Target: Phage XkdN-like protein, from Eubacteriales (the sequence shown may be one domain of it).

Target sequence: MEENRLPYETLKIGDTEYKLKISASSAIEIEKKTGKSLVAGMADFDKLETVTLYLWGALNRFQANIDVRKAQEIYDDYIDAGGDLSDMAEILFKTLTVSGFFKRQQAEKLLALAEKAESGAVQES

Parent nanobody, numbered sequentially along the chain: QVQLVESGGGLVQAEGSLRLSCLVSGDVLFFNFVGWYRQAPGKQREFVARILGESYTTYADSVRGRFTISKDNSKKTLYLQMGSLQPEDTAVYYCRLLSGGEYWGQGTQVTVSS

Folding the sequences together gives this model.
Amino acid sequence: MEENRLPYETLKIGDTEYKLKISASSAIEIEKKTGKSLVAGMADFDKLETVTLYLWGALNRFQANIDVRKAQEIYDDYIDAGGDLSDMAEILFKTLTVSGFFKRQQAEKLLALAEKAESGAVQES
Amino acid sequence: QVQLVESGGGLVQAEGSLRLSCLVSGDVLFFNFVGWYRQAPGKQREFVARILGESYTTYADSVRGRFTISKDNSKKTLYLQMGSLQPEDTAVYYCRLLSGGEYWGQGTQVTVSS
């Protein structure tokens, strides 16, 4: 992959900046641990175990030697710097988006709306 | 096929109150990442309030203490109770759902007269 042109999300904590992207292998590990698809697991973003597991998957694409314990420490640093759980959840949603987990799903829904418009269905934004 | 429809907007005098509703319909995977945004004329859309999970609420500083976000999972409805309204709160208010994708309603106009 071309690192200079890879879409990725950024997590900034003070002077430290992390590149975030979830690889297929990390997504599989997350799905195994949650028992849910990656997208369905977002329902649990109010739970620290889920959020820090997703943060782990987001970190390990571009940062070496990240395990879940280190991801939990980075989460703590984020909170200490003034972030909150809800802000982290938004960052992780953006990370899933740039990792390709939503583009396909959104495109499929837009095509379904277009088919409904041909049959007289109301188009939604 | 997910649809979000806001209602409850209108014209209100300063210091008044309004309650917005957002009805979510269609194949919704979960109703755990929902919120309100607003856009005043000539400005970028800005965050107002959000619920994460069942009870983790977050508010923009400009509305904290005046607005209350809530939801009814059985009705798939998101609410925004707006009190102590000021002319600066005039905007189109949008509900937003993150569930298998990002979904937005068409918005409801809130106008606060001085």

All structures and outcomes here are computed by a model, not measured in the laboratory.

## Variant 1: F30->I and F33->L

Both substitutions fall in CDR1. In the parent, F30 lies against the target's helical residues A40, M42 and A43, while F33 covers A89 and E90 on another helical stretch. This variant comes out far behind the parent in the prediction, so the parent stands. I30 now rests on V39 and M42, L33 keeps only E90, and the binder shifts on the target. N32 moves its hydrogen bond from the backbone of A43 to that of M42, R50 gains a salt bridge with the target's D84, and R96 ends up near the like-charged K94. A likely reason is that neither aliphatic side chain replaces the broad, flat surface of a phenylalanine ring, though the pair can't be separated here.

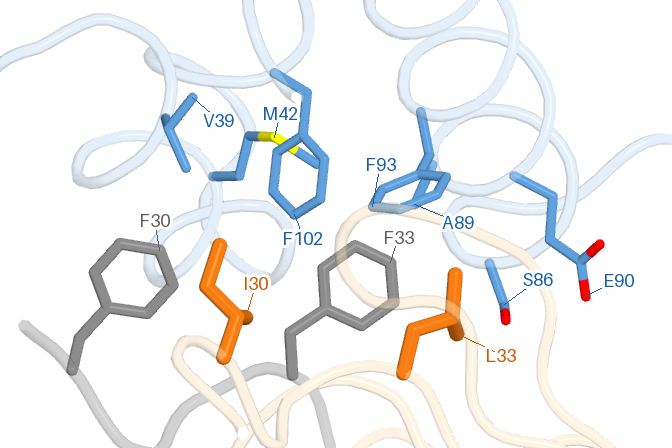
F30->I and F33->L, with the old side chains in gray, the new ones in orange and target residues V39, M42, S86, A89, E90, F93 and F102 in blue. Throughout, dashed lines are the polar contacts of just the one model drawn; only those that persist from model to model count as bonds in the text.

## Variant 2: L52->F and G101->R

L52, in CDR2, sits among the target's F45, D46, L85, S86 and A89. G101, in CDR3, only grazes F93 and F102. The variant is predicted to bind much worse than the parent, which is kept. F52 still meets all five of its predecessor's neighbors, and R101 has slight contact with F93 alone. The binder shifts, however, and F33 comes away from E90. The larger ring at position 52 may need more room than leucine did, but the arginine could equally be responsible.

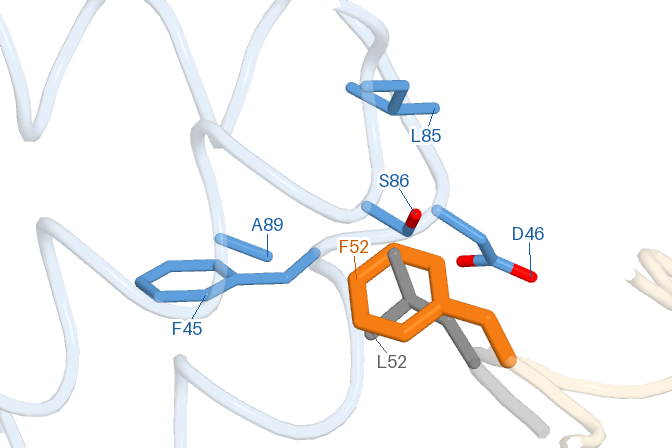
L52->F beside target residues F45, D46, L85, S86 and A89.

## Variant 3: L29->R and L52->T

L29, in CDR1, brushes the target's V39; L52 is the same CDR2 residue, set among F45, D46, L85, S86 and A89. Against the parent, this pair ranks far worse and is dropped. R29 has no lasting contact with the target. T52 holds on to F45 and S86 and adds a hydrogen bond to S86, but loses D46, L85 and A89. The binder shifts, and F30 now reaches V39. Threonine is smaller and more polar than leucine, so the new hydrogen bond probably doesn't repay the lost hydrophobic contact; the share due to R29 is unknown.

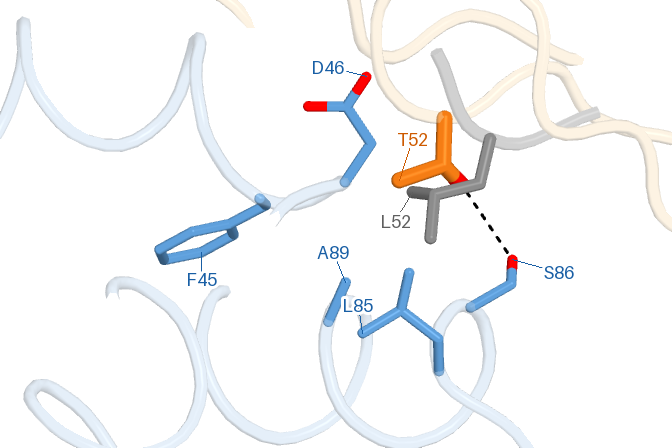
L52->T beside target residues F45, D46, L85, S86 and A89.

## Variant 4: G100->S and G101->A

These neighboring CDR3 glycines make only light contact, G100 with the target's V39 and F102, G101 with F93 and F102. The prediction places the variant level with the parent, and the substitutions are not carried forward. S100 touches the same two residues as lightly as before, A101 keeps only F102, and L29 settles against A40. Both new side chains are small, which probably explains why so little changes.

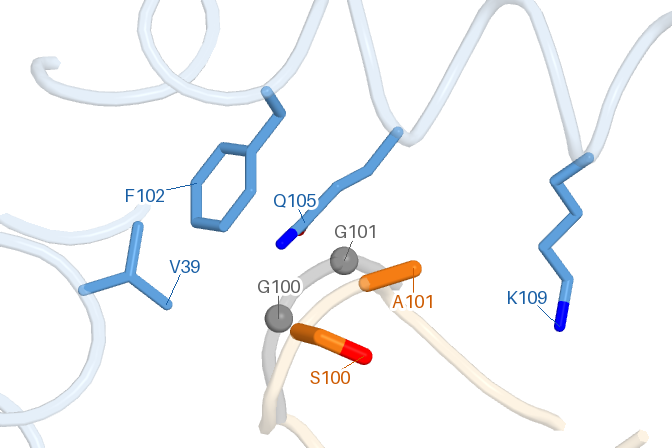
G100->S and G101->A near target residues V39, F102, Q105 and K109.

## Variant 5: L98->P

L98, in CDR3, rests on F93, an aromatic residue on a target helix. Replaced on its own by proline, it gives a variant that ranks worse than the parent, which remains in place. P98 still lies against F93. The visible loss is elsewhere: R50 no longer contacts E90, and their salt bridge is gone. Proline is more rigid than leucine, so it may disturb the loop and, indirectly, this charged pair.

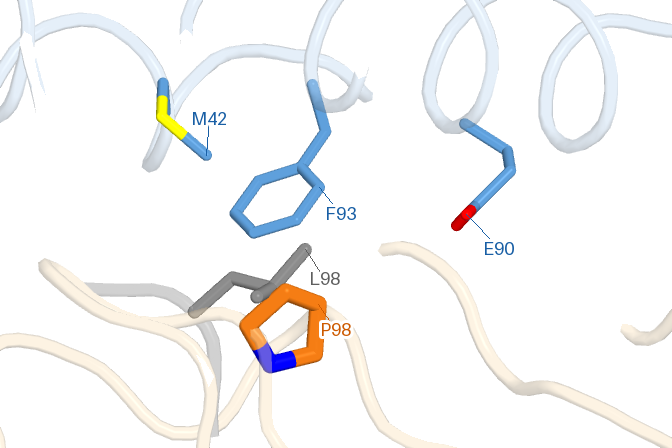
L98->P beside target residues M42, E90 and F93.

## Variant 6: F33->L and R50->G

F33 covers the target's A89 and E90. R50, in CDR2, hydrogen-bonds to S86 and forms a salt bridge with E90. With both replaced, the variant falls far behind the parent in the prediction and is set aside. The binder adopts a different placement, in which L33 meets M42, A43 and L110, and G50 has only slight contact with L111. Glycine has no side chain with which to answer E90's negative charge, a probable contributor, although the leucine changes at the same time.

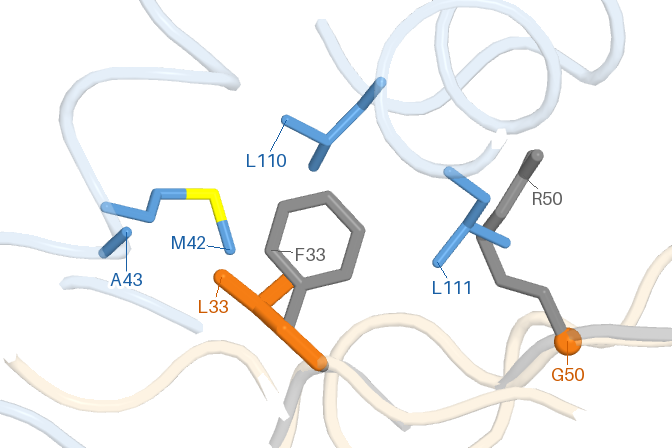
F33->L and R50->G, with the old binder laid onto the new pose, near target residues M42, A43, L110 and L111.

## Variant 7: F33->N and Y56->H

F33 again starts against the target's A89 and E90, while Y56, in CDR2, lies on L85 and S86. The double substitution is predicted to bind worse than the parent, so neither change is kept. N33 just touches E90, H56 makes only light contact with D84, L85 and S86, and the binder shifts. Asparagine is small and polar, and histidine's ring is smaller than tyrosine's; both would be expected to cover less of the target's surface. Which matters more can't be told.

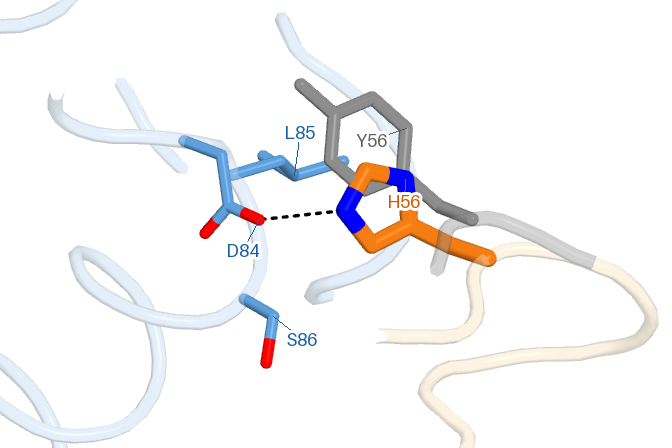
Y56->H beside target residues D84, L85 and S86.

## Variant 8: F30->I and G101->R

F30 lies on the target's A40, M42 and A43, and G101 skims F93 and F102. Together, the two substitutions rank far worse than the parent, which is retained. I30 packs against V39, M42 and A43, so it trades A40 for V39. R101 keeps a faint touch on F93, the binder shifts, and R50 loses its packing on E90. Isoleucine lacks the aromatic ring of phenylalanine, but these modest contact changes don't fully explain so large a drop.

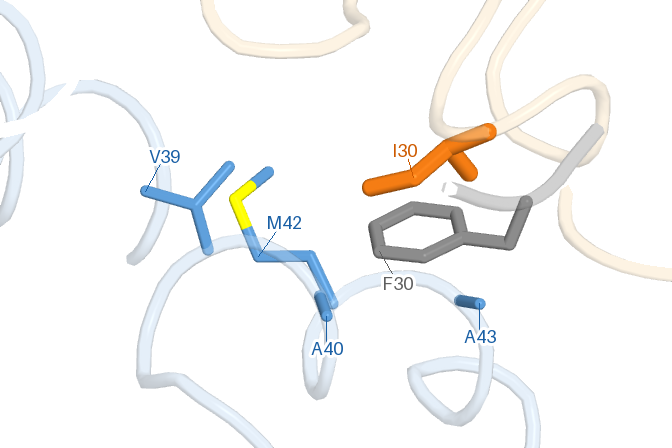
F30->I beside target residues V39, A40, M42 and A43.

## Variant 9: G100->F

G100 has slight contact with the target's V39 and F102. Here phenylalanine takes its place, with no other substitution. The outcome is a near tie with the parent, and the glycine stays. F100 lies along K109, while L29 gains contact with V39 and A40, and F33 with M42. This position evidently has space for a large ring, yet the added contacts bring no predicted gain, and nothing in them shows why.

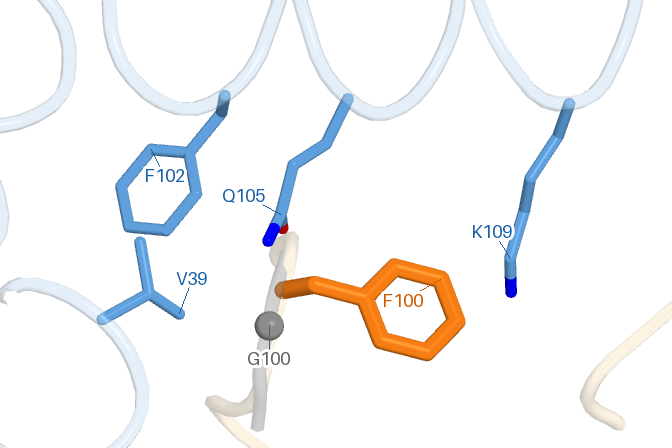
G100->F near target residues V39, F102, Q105 and K109.

## Variant 10: F30->M

This single substitution replaces F30, which contacts the target's A40, M42 and A43. The methionine variant comes out behind in the prediction, and F30 is kept. M30 holds M42 and A43 but loses A40, and the binder shifts. Methionine is hydrophobic but flexible and not aromatic, so it probably makes a less complete substitute for the ring.

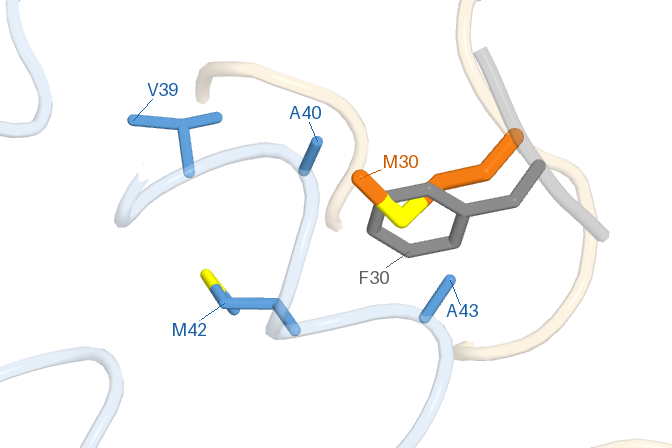
F30->M beside target residues V39, A40, M42 and A43.

## Variant 11: E102->D

E102, in CDR3, lies against the target's F93. Aspartate keeps the negative charge on a side chain one carbon shorter. It ranks worse than the parent, and E102 remains. D102 still contacts F93, but the binder shifts and R50 no longer packs against E90. Since the charge is unchanged, the shorter reach is the likeliest cause.

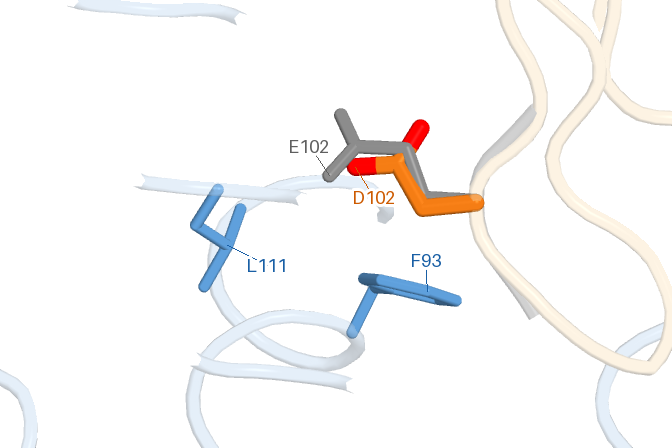
E102->D, with the old binder laid onto the new pose, near target residues F93 and L111.

## Variant 12: L98->E

L98 rests on the target's F93, with E90 nearby on the same helix. The glutamate variant is predicted to bind worse, leaving the parent unchanged. E98 still contacts F93 but sits close to E90, which carries the same charge. The binder shifts, R50 loses its packing on E90, and L52 its packing on S86. Repulsion between the two glutamates is a plausible reason.

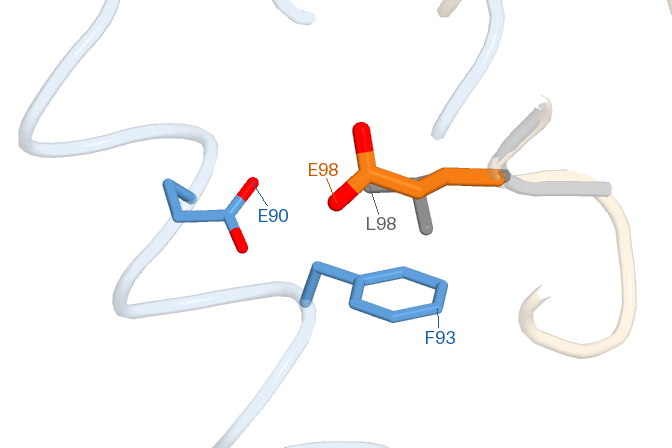
L98->E, with the old binder laid onto the new pose, beside target residues E90 and F93.

## Variant 13: G100->N and Y103->V

G100 lightly touches the target's V39 and F102; Y103, also in CDR3, has no steady contact with the target. This variant comes out ahead of the parent in the prediction, so N100 and V103 are both carried forward in a new parent. N100 now packs against V39, while V103 still makes no steady contact. The asparagine's added contact may help, but the two changes are not separated, and the contacts say nothing about what the valine does.

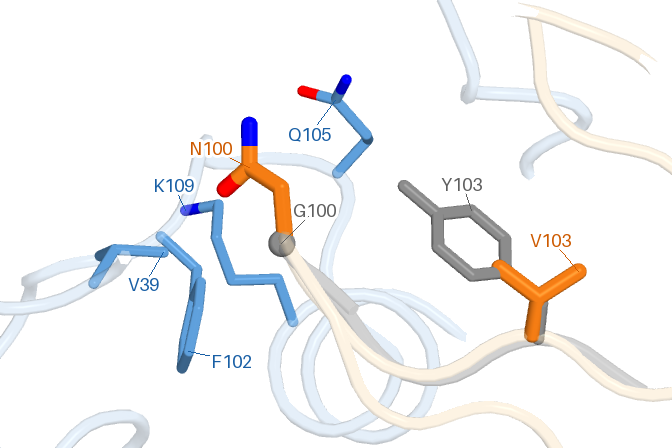
G100->N and Y103->V near target residues V39, F102, Q105 and K109.

## Variant 14: L98->I

The parent now carries N100 and V103. Its L98 lies against the target's F93, and isoleucine replaces it alone. The variant ranks better, and I98 joins the other two substitutions in the new parent. I98 contacts both M42 and F93. F33 moves from E90 onto F93, and T58 gains S86, while R50 loses its packing on E90 and Y56 its packing on S86. Isoleucine stays hydrophobic but has a different, branched shape, which may suit the space between M42 and F93.

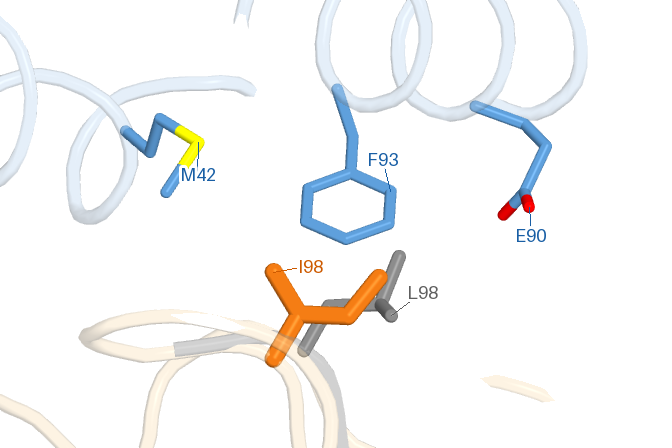
L98->I beside target residues M42, E90 and F93.

## Variant 15: F30->P and G101->I

F30 sits on the target's A40, M42 and A43; G101 grazes F93 and F102. With both replaced, the variant is predicted to bind much worse, and the parent stands. P30 has no steady contact with the target, and I101 only brushes F102. F33 also loses F45, and I98 loses M42. Proline is smaller than phenylalanine and not aromatic, which fits the empty place at position 30, though I101 may share the blame.

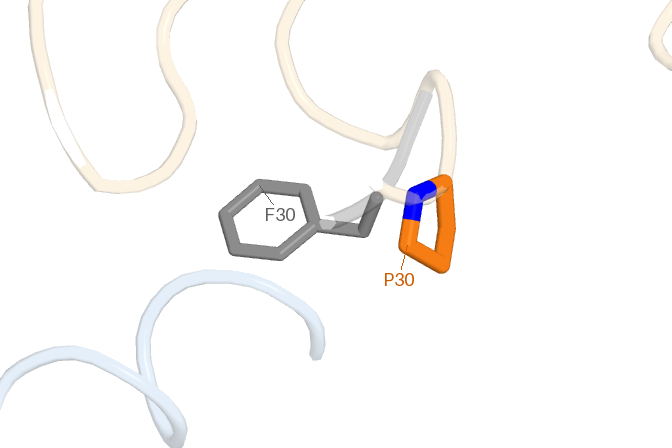
F30->P, with the old binder laid onto the new pose; no target residue is close enough to be drawn.

## Variant 16: L29->F and E54->R

L29 brushes the target's V39, and E54, in CDR2, lightly touches D46. The pair ranks far worse than the parent and is not kept. The binder takes up a different placement: F29 has no steady contact, while R54 forms salt bridges with D84 and D87, and its backbone hydrogen-bonds to E90. Arginine's positive charge suits those acidic residues, but the new attraction seems to come at the expense of the parent's arrangement.

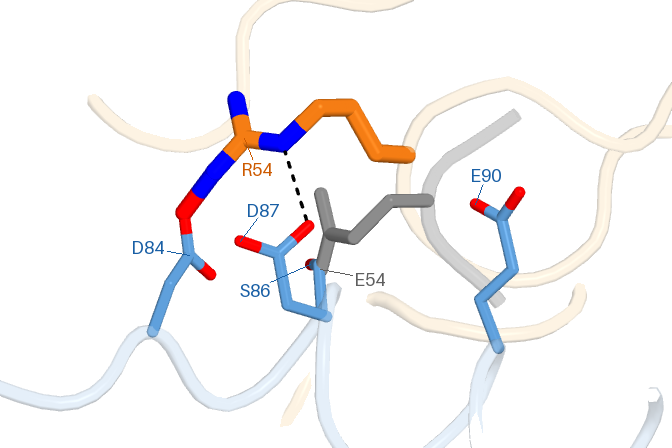
E54->R, with the old binder laid onto the new pose, near target residues D84, S86, D87 and E90.

## Variant 17: G53->N and G101->Q

G53, in CDR2, skims the target's A43 and D46, and G101 skims F93 and F102. This variant falls far behind the parent, which is left as it is. The model cannot place the complex with confidence, so no new contacts can be read for N53 or Q101, and the cause stays open.

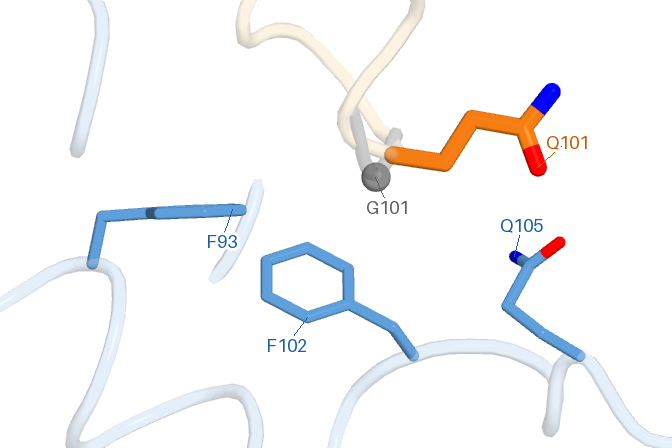
G101->Q, with the variant laid onto the earlier design's pose, near target residues F93, F102 and Q105.

## Final design

The best-ranked design is the parent from variant 14, carrying L98->I, G100->N and Y103->V: QVQLVESGGGLVQAEGSLRLSCLVSGDVLFFNFVGWYRQAPGKQREFVARILGESYTTYADSVRGRFTISKDNSKKTLYLQMGSLQPEDTAVYYCRLISNGEVWGQGTQVTVSS

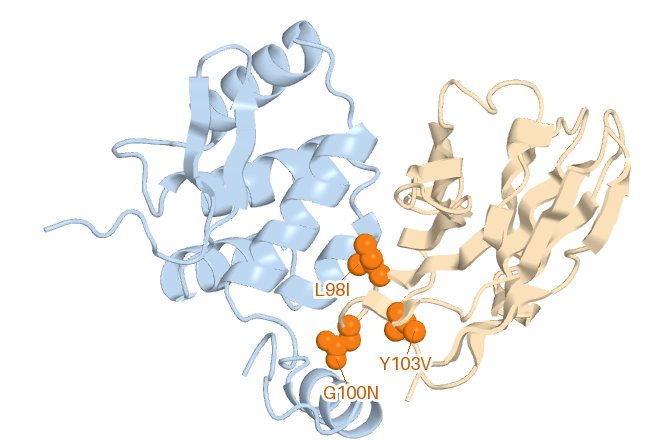
The whole final complex, with the target in pale blue, the binder in pale orange and the side chains that differ from the start as orange spheres.

## What this target wants from a binder

The predictions favor an aromatic side chain at position 30, against A40, M42 and A43. Methionine alone ranks worse there, and isoleucine and proline appear only in pairs that fare badly. Phenylalanine at 33 and leucine at 52 also look worth keeping, although their replacements were never tested alone.

Position 98 calls for a hydrophobic side chain facing F93, with isoleucine ahead of leucine; proline and a negative charge near E90 are best avoided. Arginine at 50 suits E90 and S86, and R96 also pairs with E90. At 102, glutamate is preferred to the shorter aspartate.

Position 100 is tolerant, and asparagine there is favored together with valine at 103. At 101, glycine is the cautious choice: alanine does no harm alongside S100, whereas arginine, isoleucine and glutamine occur only in pairs that rank far worse. New charged contacts are not enough if they move the binder away from this arrangement.